Interviewer: The starting design is a 64-residue minibinder against a YfiR family protein from Neptunomonas.

Target: MMSTLKTLKIGRHLPQRRALPRLTLILLAMLFMYHSTARAEEVSNPLDDIKSVYIFNFLSFIDWPEPQDDHYQLCIVAQRSMYERIAAVVSGEQIEGRPISMRMLESDIRGCHLVYWQAGMPISDAELAQLKASNALLVSDKNNFISNGVGMVAFETRGRKVRVAMNLTAMENAGFKVSSKLLRVVRIER

Starting binder: MSEERERLKEEARRFYEARGLSLDDEADTMLLLIAFLLEMKARGVSLQTAQSAFFEFLEEQEEQ

Computed backbone of the complex, before any changes:
């Protein structure tokens, strides 16, 4: 005689599984919101942004003494983070149809239109001699950059504000012409 | 002046009015310019176009 064994399906539904996925999605959404907020706060560095926009303004509102190539060349001596902030501002920008190229400055400053030398980056006597012989606009946040006879433009930090100081006489003697628009937002040193 | 330039000038005016900064202060004017340029770049506006609109707005404020 045949014994019939029926398999019972008892666990058709597990309601706890549905509740767990929804709680997990809510927790993941909350974690995502917290990470997004924290990342946004960490990305902001207003002093570096101020300097980066000023560097763009220098290219935009200063006329170089010689006919330009088909582009502007920025040459940067800075920490990677500062280089990346400048690049984020100028990326994809043009000035009267001329694109802006950037590079870290190694040893050869030929072809540079603007040299930015960040404070805390050392300068050798050989590098200083190259800068003095160049036709580039010389920009730095080093102390006394203008007064040593090399510099044309200095960033000065006072509290949470960045000011720009220009040796306008030295710039004009080198053949640079500065727009009156830029002069409204910079301080002139004599 | 293009229609885009006029819209951006109006945006610069609203940007100024929302922040309570002084256009008589060099540092406040620079803060407004920088904040405006970075906001316009995020919207896909070229920095040179945004600069032109901002300085035209600024000139209008000086005439009042």

How does it sit?

Designer: All structures and binding effects here are computed estimates, untested by experiment. On the binder's second helix, Met30, Ile34 and Leu38 cover a hydrophobic patch formed by target Ile50, Val53, Tyr54 and Val185, while Lys41 reaches target Glu93. On its third helix, Leu47, Gln51 and Phe55 lie along target Phe56, Asn57 and Phe61.

Interviewer: Binder Thr29 and Leu31 only graze target Val185 and Ile50, respectively. Judge T29V+L31D: does binding drop?

Designer: No, it's predicted to hold steady, so the starting design remains the incumbent. Val29 rests against target Val185, and Asp31 forms salt bridges with target Lys161 and Arg163. New contacts need not bring a net gain.

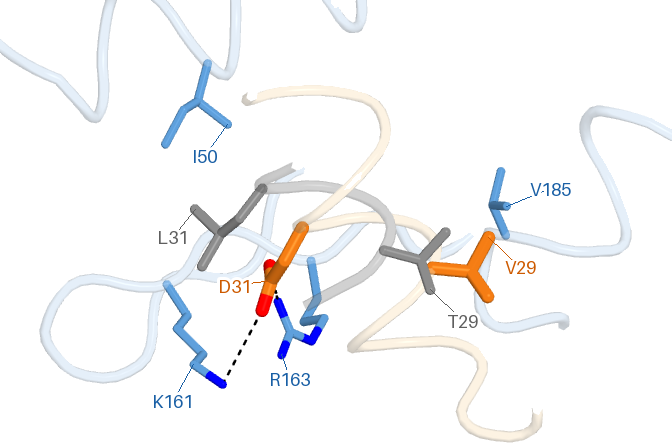
T29V+L31D beside target Ile50, Lys161, Arg163 and Val185, with old side chains gray, new ones orange and target residues blue. The close-ups each come from a single predicted structure, whose polar contacts are dashed; the text follows the consensus of the predictions, so the two can differ.

Interviewer: Binder Ala27 brushes target Lys161, while Leu47 nestles against target Phe56, Val89 and Glu93. Up, down or flat for A27E+L47S?

Designer: Sharply down, in the prediction. Glu27 pairs with target Lys161 and Arg163, and Ser47 adds hydrogen bonds, but binder Leu38 loses target Val53. Those polar gains probably cannot replace leucine's hydrophobic bulk.

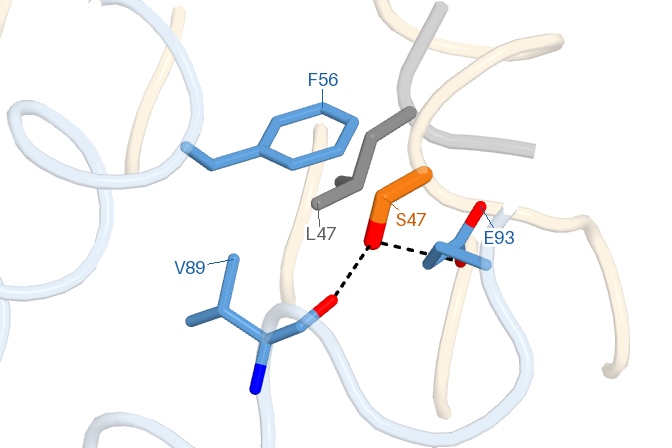
L47S beside target Phe56, Val89 and Glu93.

Interviewer: Binder Glu26 touches target Val185, and Gln51 hydrogen-bonds to target Asn57 and Ser60. Would E26P+Q51H hurt?

Designer: Yes, it's predicted to hurt badly. Pro26 keeps the Val185 contact, while His51 lies against target Asn57 and Phe61 without either hydrogen bond. Losing those bonds is a plausible cause, though proline may contribute.

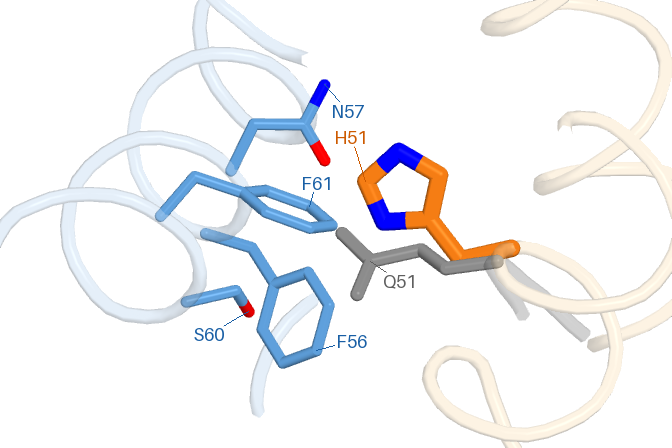
Q51H among target Phe56, Asn57, Ser60 and Phe61.

Interviewer: Binder Asp28 pairs with target Lys161, and Leu31 skims target Ile50; binder Thr49 and Phe57 make no lasting contact. Would D28E+L31D+T49S+F57M be preferred over the incumbent?

Designer: Yes, it's predicted to bind better, and all four substitutions carry forward. Asp31 bridges to target Lys161 and Arg163, while Glu28 only brushes Lys161. Target Arg184 gains packing from binder Glu26 but loses its salt bridge to binder Glu62. Asp31 suits this basic patch, yet it made the same bridges earlier without a net gain, so the credit is unresolved.

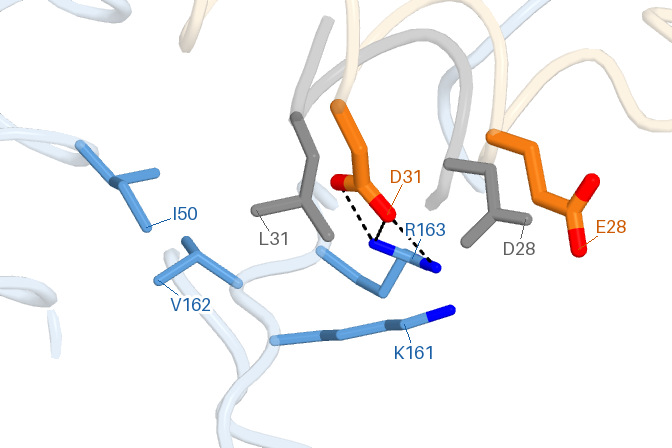
D28E and L31D near target Ile50, Lys161 and Arg163.

Interviewer: In this new incumbent, neither Thr29 nor Ala35 consistently touches the target. Judge T29V+A35P: does binding drop?

Designer: Yes, predicted binding drops. Val29 meets target Val185 again, and Pro35 makes no stable contact. I suspect proline, which lacks the backbone hydrogen needed in the middle of a helix.

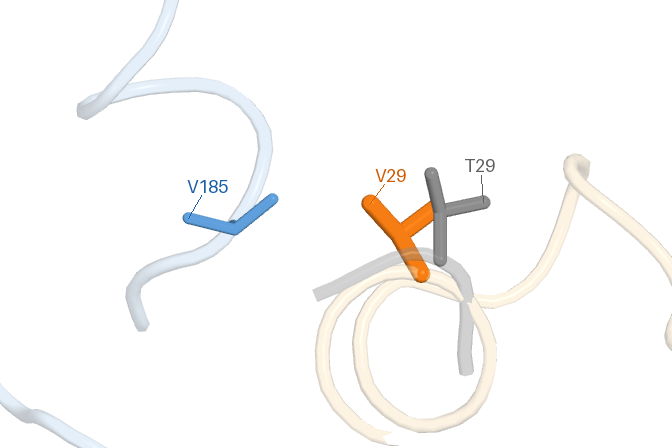
T29V beside target Val185.

Interviewer: Binder Glu17 has no regular target partner, and Leu33 just reaches target Asn57. Up, down or flat for E17A+L33K?

Designer: Up, by prediction, making this mutant the incumbent. Lys33 hydrogen-bonds to target Asn57, although binder Asp31 loses its bridge to target Lys161 and binder Leu37 loosens from target Val53. A donor probably suits the asparagine's amide better than leucine does. Ala17 stays out of contact but might stabilize the first helix.

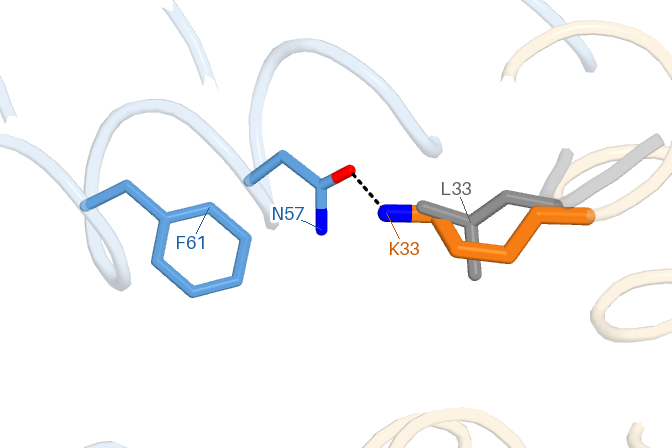
L33K beside target Asn57 and Phe61.

Interviewer: Binder Glu26 now forms a salt bridge with target Arg184, and Gln48's backbone hydrogen-bonds to target Glu93. Would E26R+Q48D hurt?

Designer: Yes, it's expected to hurt. Arg26 puts a positive charge beside target Arg184, while Asp48 loses the backbone bond and sits near the acidic Glu93. Repulsion at either site could explain it.

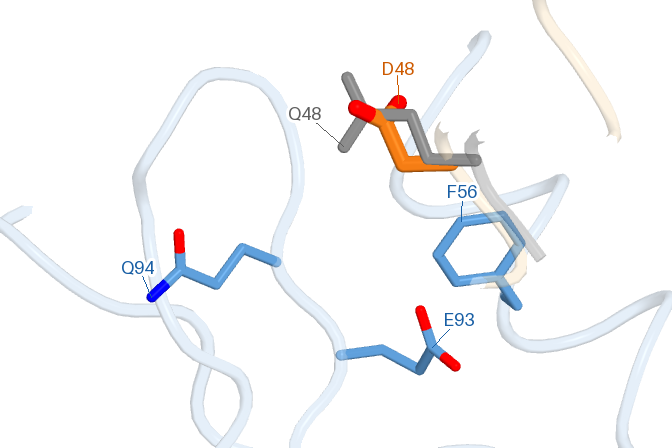
Q48D near target Phe56, Glu93 and Gln94.

Interviewer: Binder Asp31 pairs with target Arg163 and Lys33 with target Asn57; binder Met40 and Ser49 lack steady partners. Would D31G+K33L+M40L+S49T be preferred?

Designer: No, the incumbent is predicted to bind far better. Gly31 loses the salt bridge and Leu33 the hydrogen bond, although binder Asp25 picks up target Arg163. Both losses may matter, and glycine could also loosen the helix.

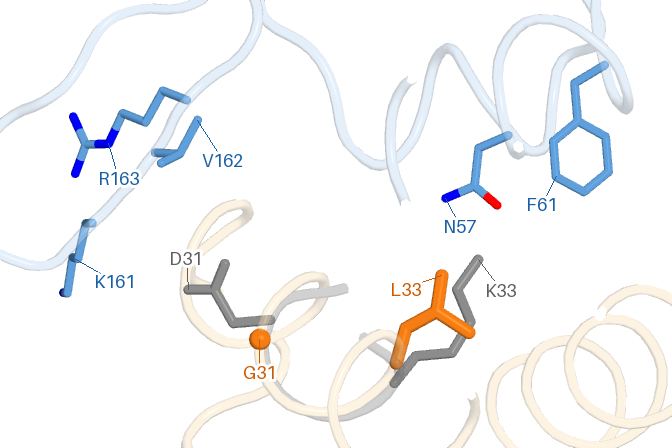
D31G and K33L with target Asn57, Phe61, Lys161 and Arg163.

Interviewer: Binder Leu21, in a loop, and Glu56, on the third helix, make no sustained target contact. Judge L21V+E56A: does binding drop?

Designer: No, predicted binding climbs, and both substitutions join the incumbent. Neither Val21 nor Ala56 engages the target, so contacts don't explain the gain. An effect on the binder's own fold is possible.

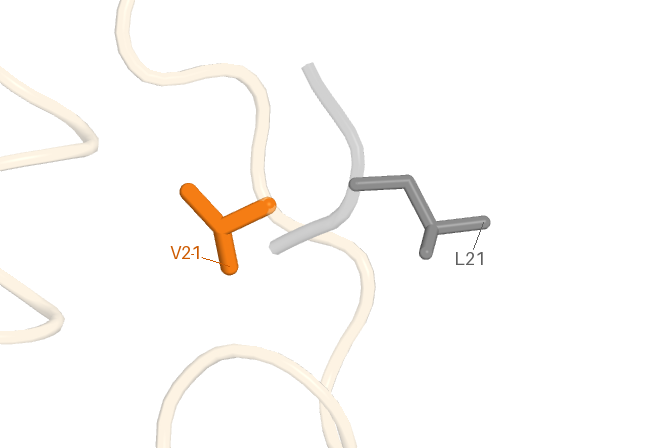
L21V, with the old binder laid onto the new pose and no target residue close enough to draw.

Interviewer: Binder Glu26 and Asp31 pair with target arginines, Leu47 sits against target Phe56 and Val89, and Phe55 against target Phe61 and Lys181. Up, down or flat for E26V+D31S+L47D+F55I?

Designer: Far down, as computed, with no reliable placement to read contacts from. Removing two salt-bridging groups while putting a charge into a hydrophobic contact is probably too disruptive.

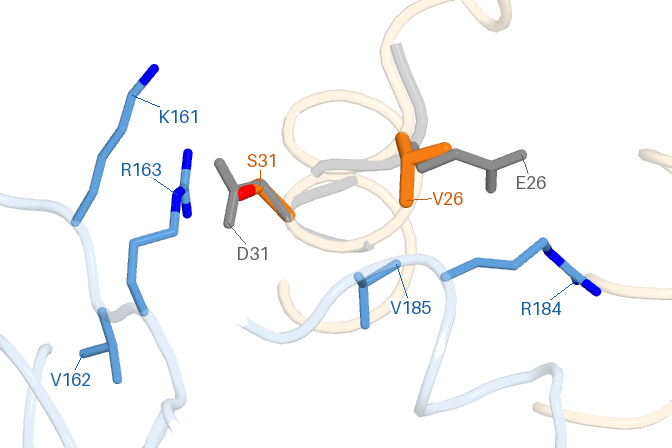
E26V and D31S laid onto the earlier design's pose, near target Lys161, Arg163, Arg184 and Val185.

Interviewer: Binder Leu38 leans on target Asp49 and Val53, and Phe55 on target Phe61 and Lys181. Would L38W+F55D hurt?

Designer: Yes, it's predicted to hurt. Trp38 keeps the same partners. Asp55 forms a salt bridge with target Lys181 but abandons Phe61, and binder Lys33 loses its bond to target Asn57. The bridge may be poor compensation for aromatic packing, though tryptophan's bulk could also matter.

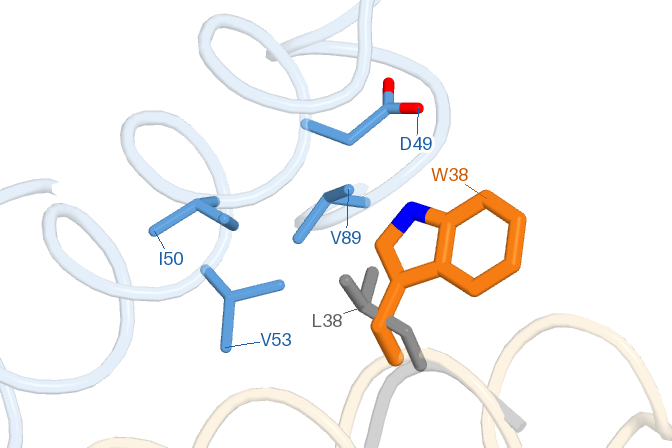
L38W among target Asp49, Ile50, Val53 and Val89.

Interviewer: Binder Lys41 bonds to the backbone of target Val89 and Ser91 and pairs with target Glu93, which binder Leu47 and Gln48 also contact. Binder Asp31 holds target Arg163. Would D31E+K41Y+L47R+Q48M be preferred?

Designer: No, the incumbent's predicted binding is much better. This mutant's position on the target is uncertain. Tyrosine cannot supply lysine's charge, and arginine probably fits leucine's hydrophobic seat poorly.

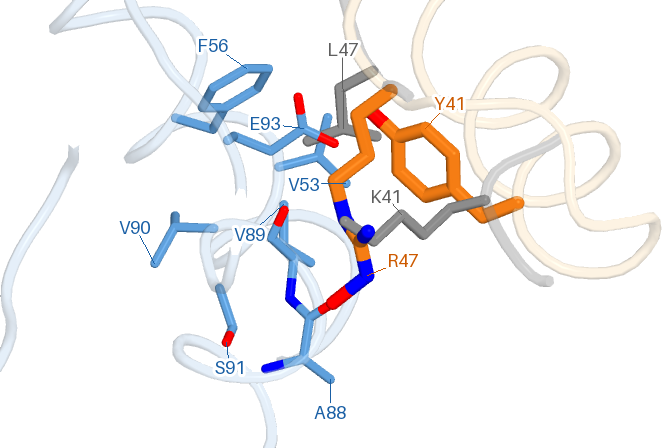
K41Y and L47R near target Phe56, Val89, Ser91 and Glu93.

Interviewer: Take just binder Lys41 and Leu47, both touching target Val89 and Glu93. Judge K41R+L47R: does binding drop?

Designer: Yes, it's predicted to drop steeply, again with no trustworthy pose. Keeping a positive charge at 41 is not enough in this pair. Side-chain shape may matter there, or losing Leu47 may account for it all.

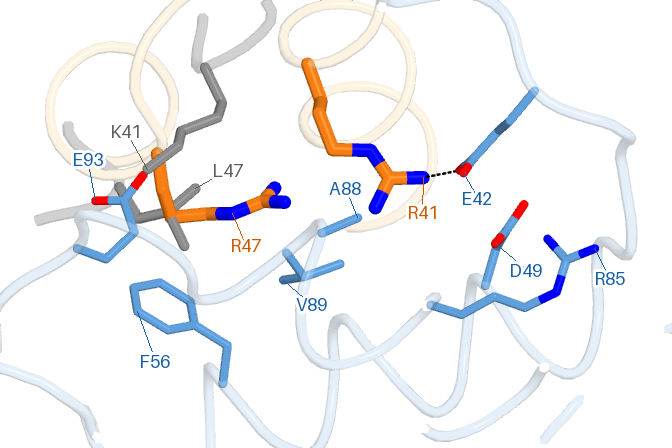
K41R+L47R with target Asp49, Phe56, Val89 and Glu93.

Interviewer: Binder Leu47 and Gln48 make backbone bonds to target Glu93, Phe55 covers target Phe61, and binder Glu59 has no steady partner. Up, down or flat for L47P+Q48E+F55L+E59R?

Designer: Down a long way, as modelled. Pro47 still touches target Phe56 and Glu93, but both backbone bonds disappear, as do binder Lys41's bonds to the target backbone. Glu48 and Leu55 make only glancing contacts, and Arg59 no lasting ones. Proline may disturb that network, with thinner packing at 55 adding to the cost.

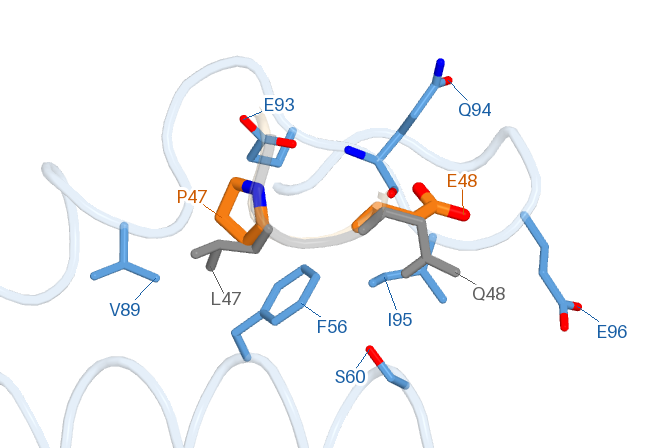
L47P and Q48E near target Phe56, Val89, Glu93 and Glu96.

Interviewer: Binder Gln48 has its backbone bond to target Glu93, while Gln51 bonds to target Asn57 and touches Phe61. Would Q48E+Q51E hurt?

Designer: No, the prediction shows no real effect, and the incumbent stays. Glu48 bonds to the backbone of target Glu96 instead, and Glu51 keeps both contacts. Glutamate probably passes at 51 because it shares glutamine's shape and can accept a hydrogen bond.

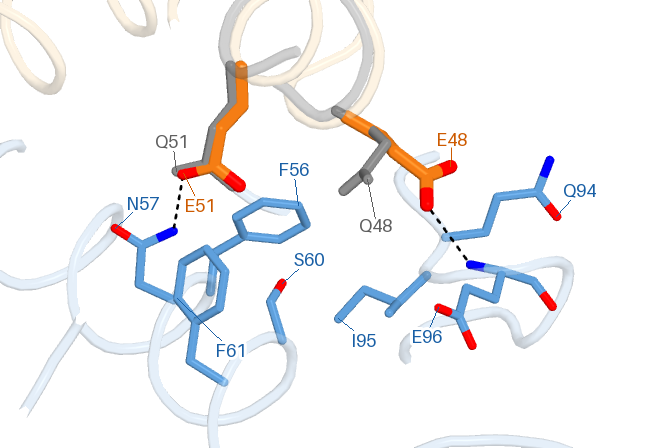
Q48E+Q51E beside target Asn57, Phe61, Ile95 and Glu96.

Interviewer: Binder Ile34 sits among target Ile50, Val53 and Tyr54, and binder Leu37 grazes that valine. Would I34A+L37K be preferred?

Designer: No, the incumbent is expected to bind far better. Ala34 keeps the same neighbours with much less bulk. Lys37 touches target Val53 and bonds to Asn57, while binder Lys33 and Gln51 lose their bonds to that asparagine. An underfilled patch and competition for Asn57 are both plausible causes.

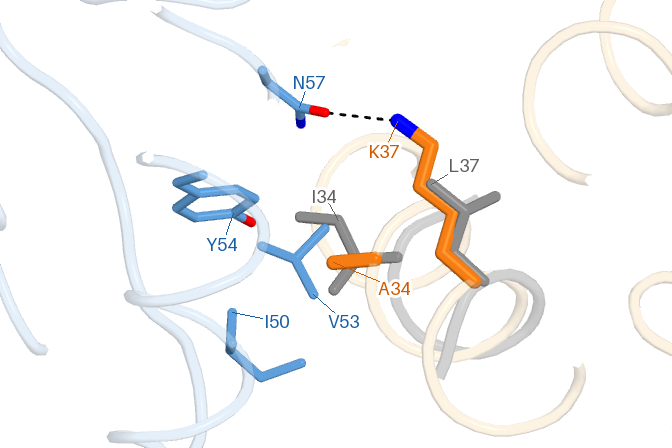
I34A+L37K among target Ile50, Val53, Tyr54 and Asn57.

Interviewer: Binder Glu26 pairs with target Arg184, and Gln51 bonds to target Asn57. Judge E26I+Q51F: does binding drop?

Designer: Yes, predicted binding drops heavily, leaving no dependable pose. Neither hydrophobic replacement can make the original polar interaction, which probably matters, but their effects cannot be separated.

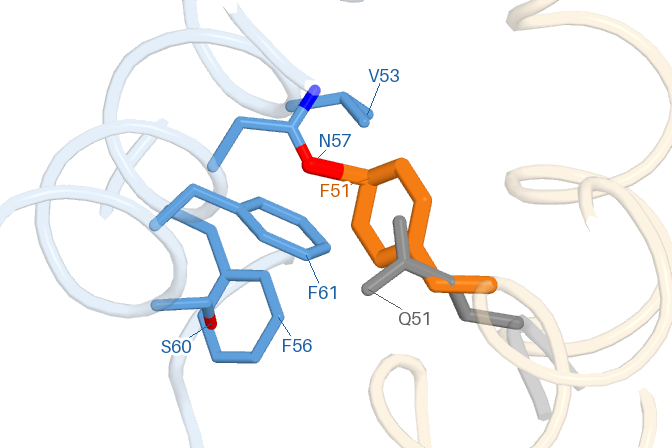
Q51F near target Phe56, Asn57, Ser60 and Phe61.

Interviewer: Which design comes out best?

Designer: The one carrying E17A+L21V+D28E+L31D+L33K+T49S+E56A+F57M, predicted to bind far better than the start.

Final binder: MSEERERLKEEARRFYAARGVSLDDEAETMDLKIAFLLEMKARGVSLQSAQSAFFAMLEEQEEQ

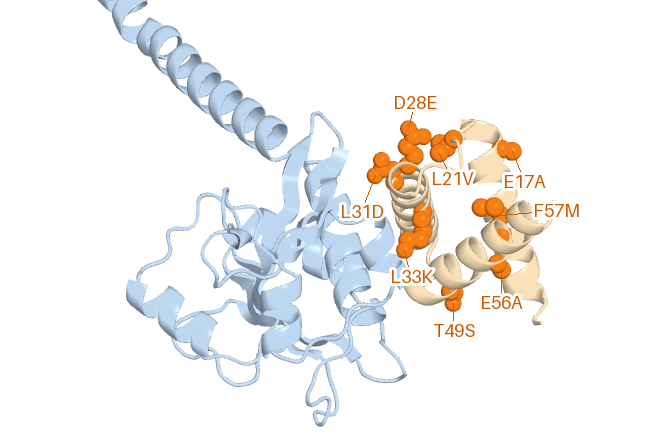
The final complex, with the target pale blue, the binder pale orange and side chains that differ from the start as orange spheres.

Interviewer: What does this target want from a binder?

Designer: The predictions favor substantial hydrophobic side chains at the centre: binder Met30, Ile34 and Leu38 over target Ile50, Val53 and Tyr54, Leu47 against target Phe56 and Val89, and Phe55 against target Phe61.

Around them, they favor matched polar groups: acids at binder 26 and 31 for target Arg184 and Arg163, lysine at 41 for target Glu93 and the nearby backbone, and Lys33 with glutamine or glutamate at 51 for target Asn57.

Because substitutions come in groups, each preference is an inference. Still, every mutant that replaces binder Leu47 is predicted to bind far worse. The predictions also argue against shrinking hydrophobic contacts or trading them for charges, putting proline or glycine in the contact helices, facing target Arg184 with a positive charge, and displacing the hydrogen bonds to target Asn57.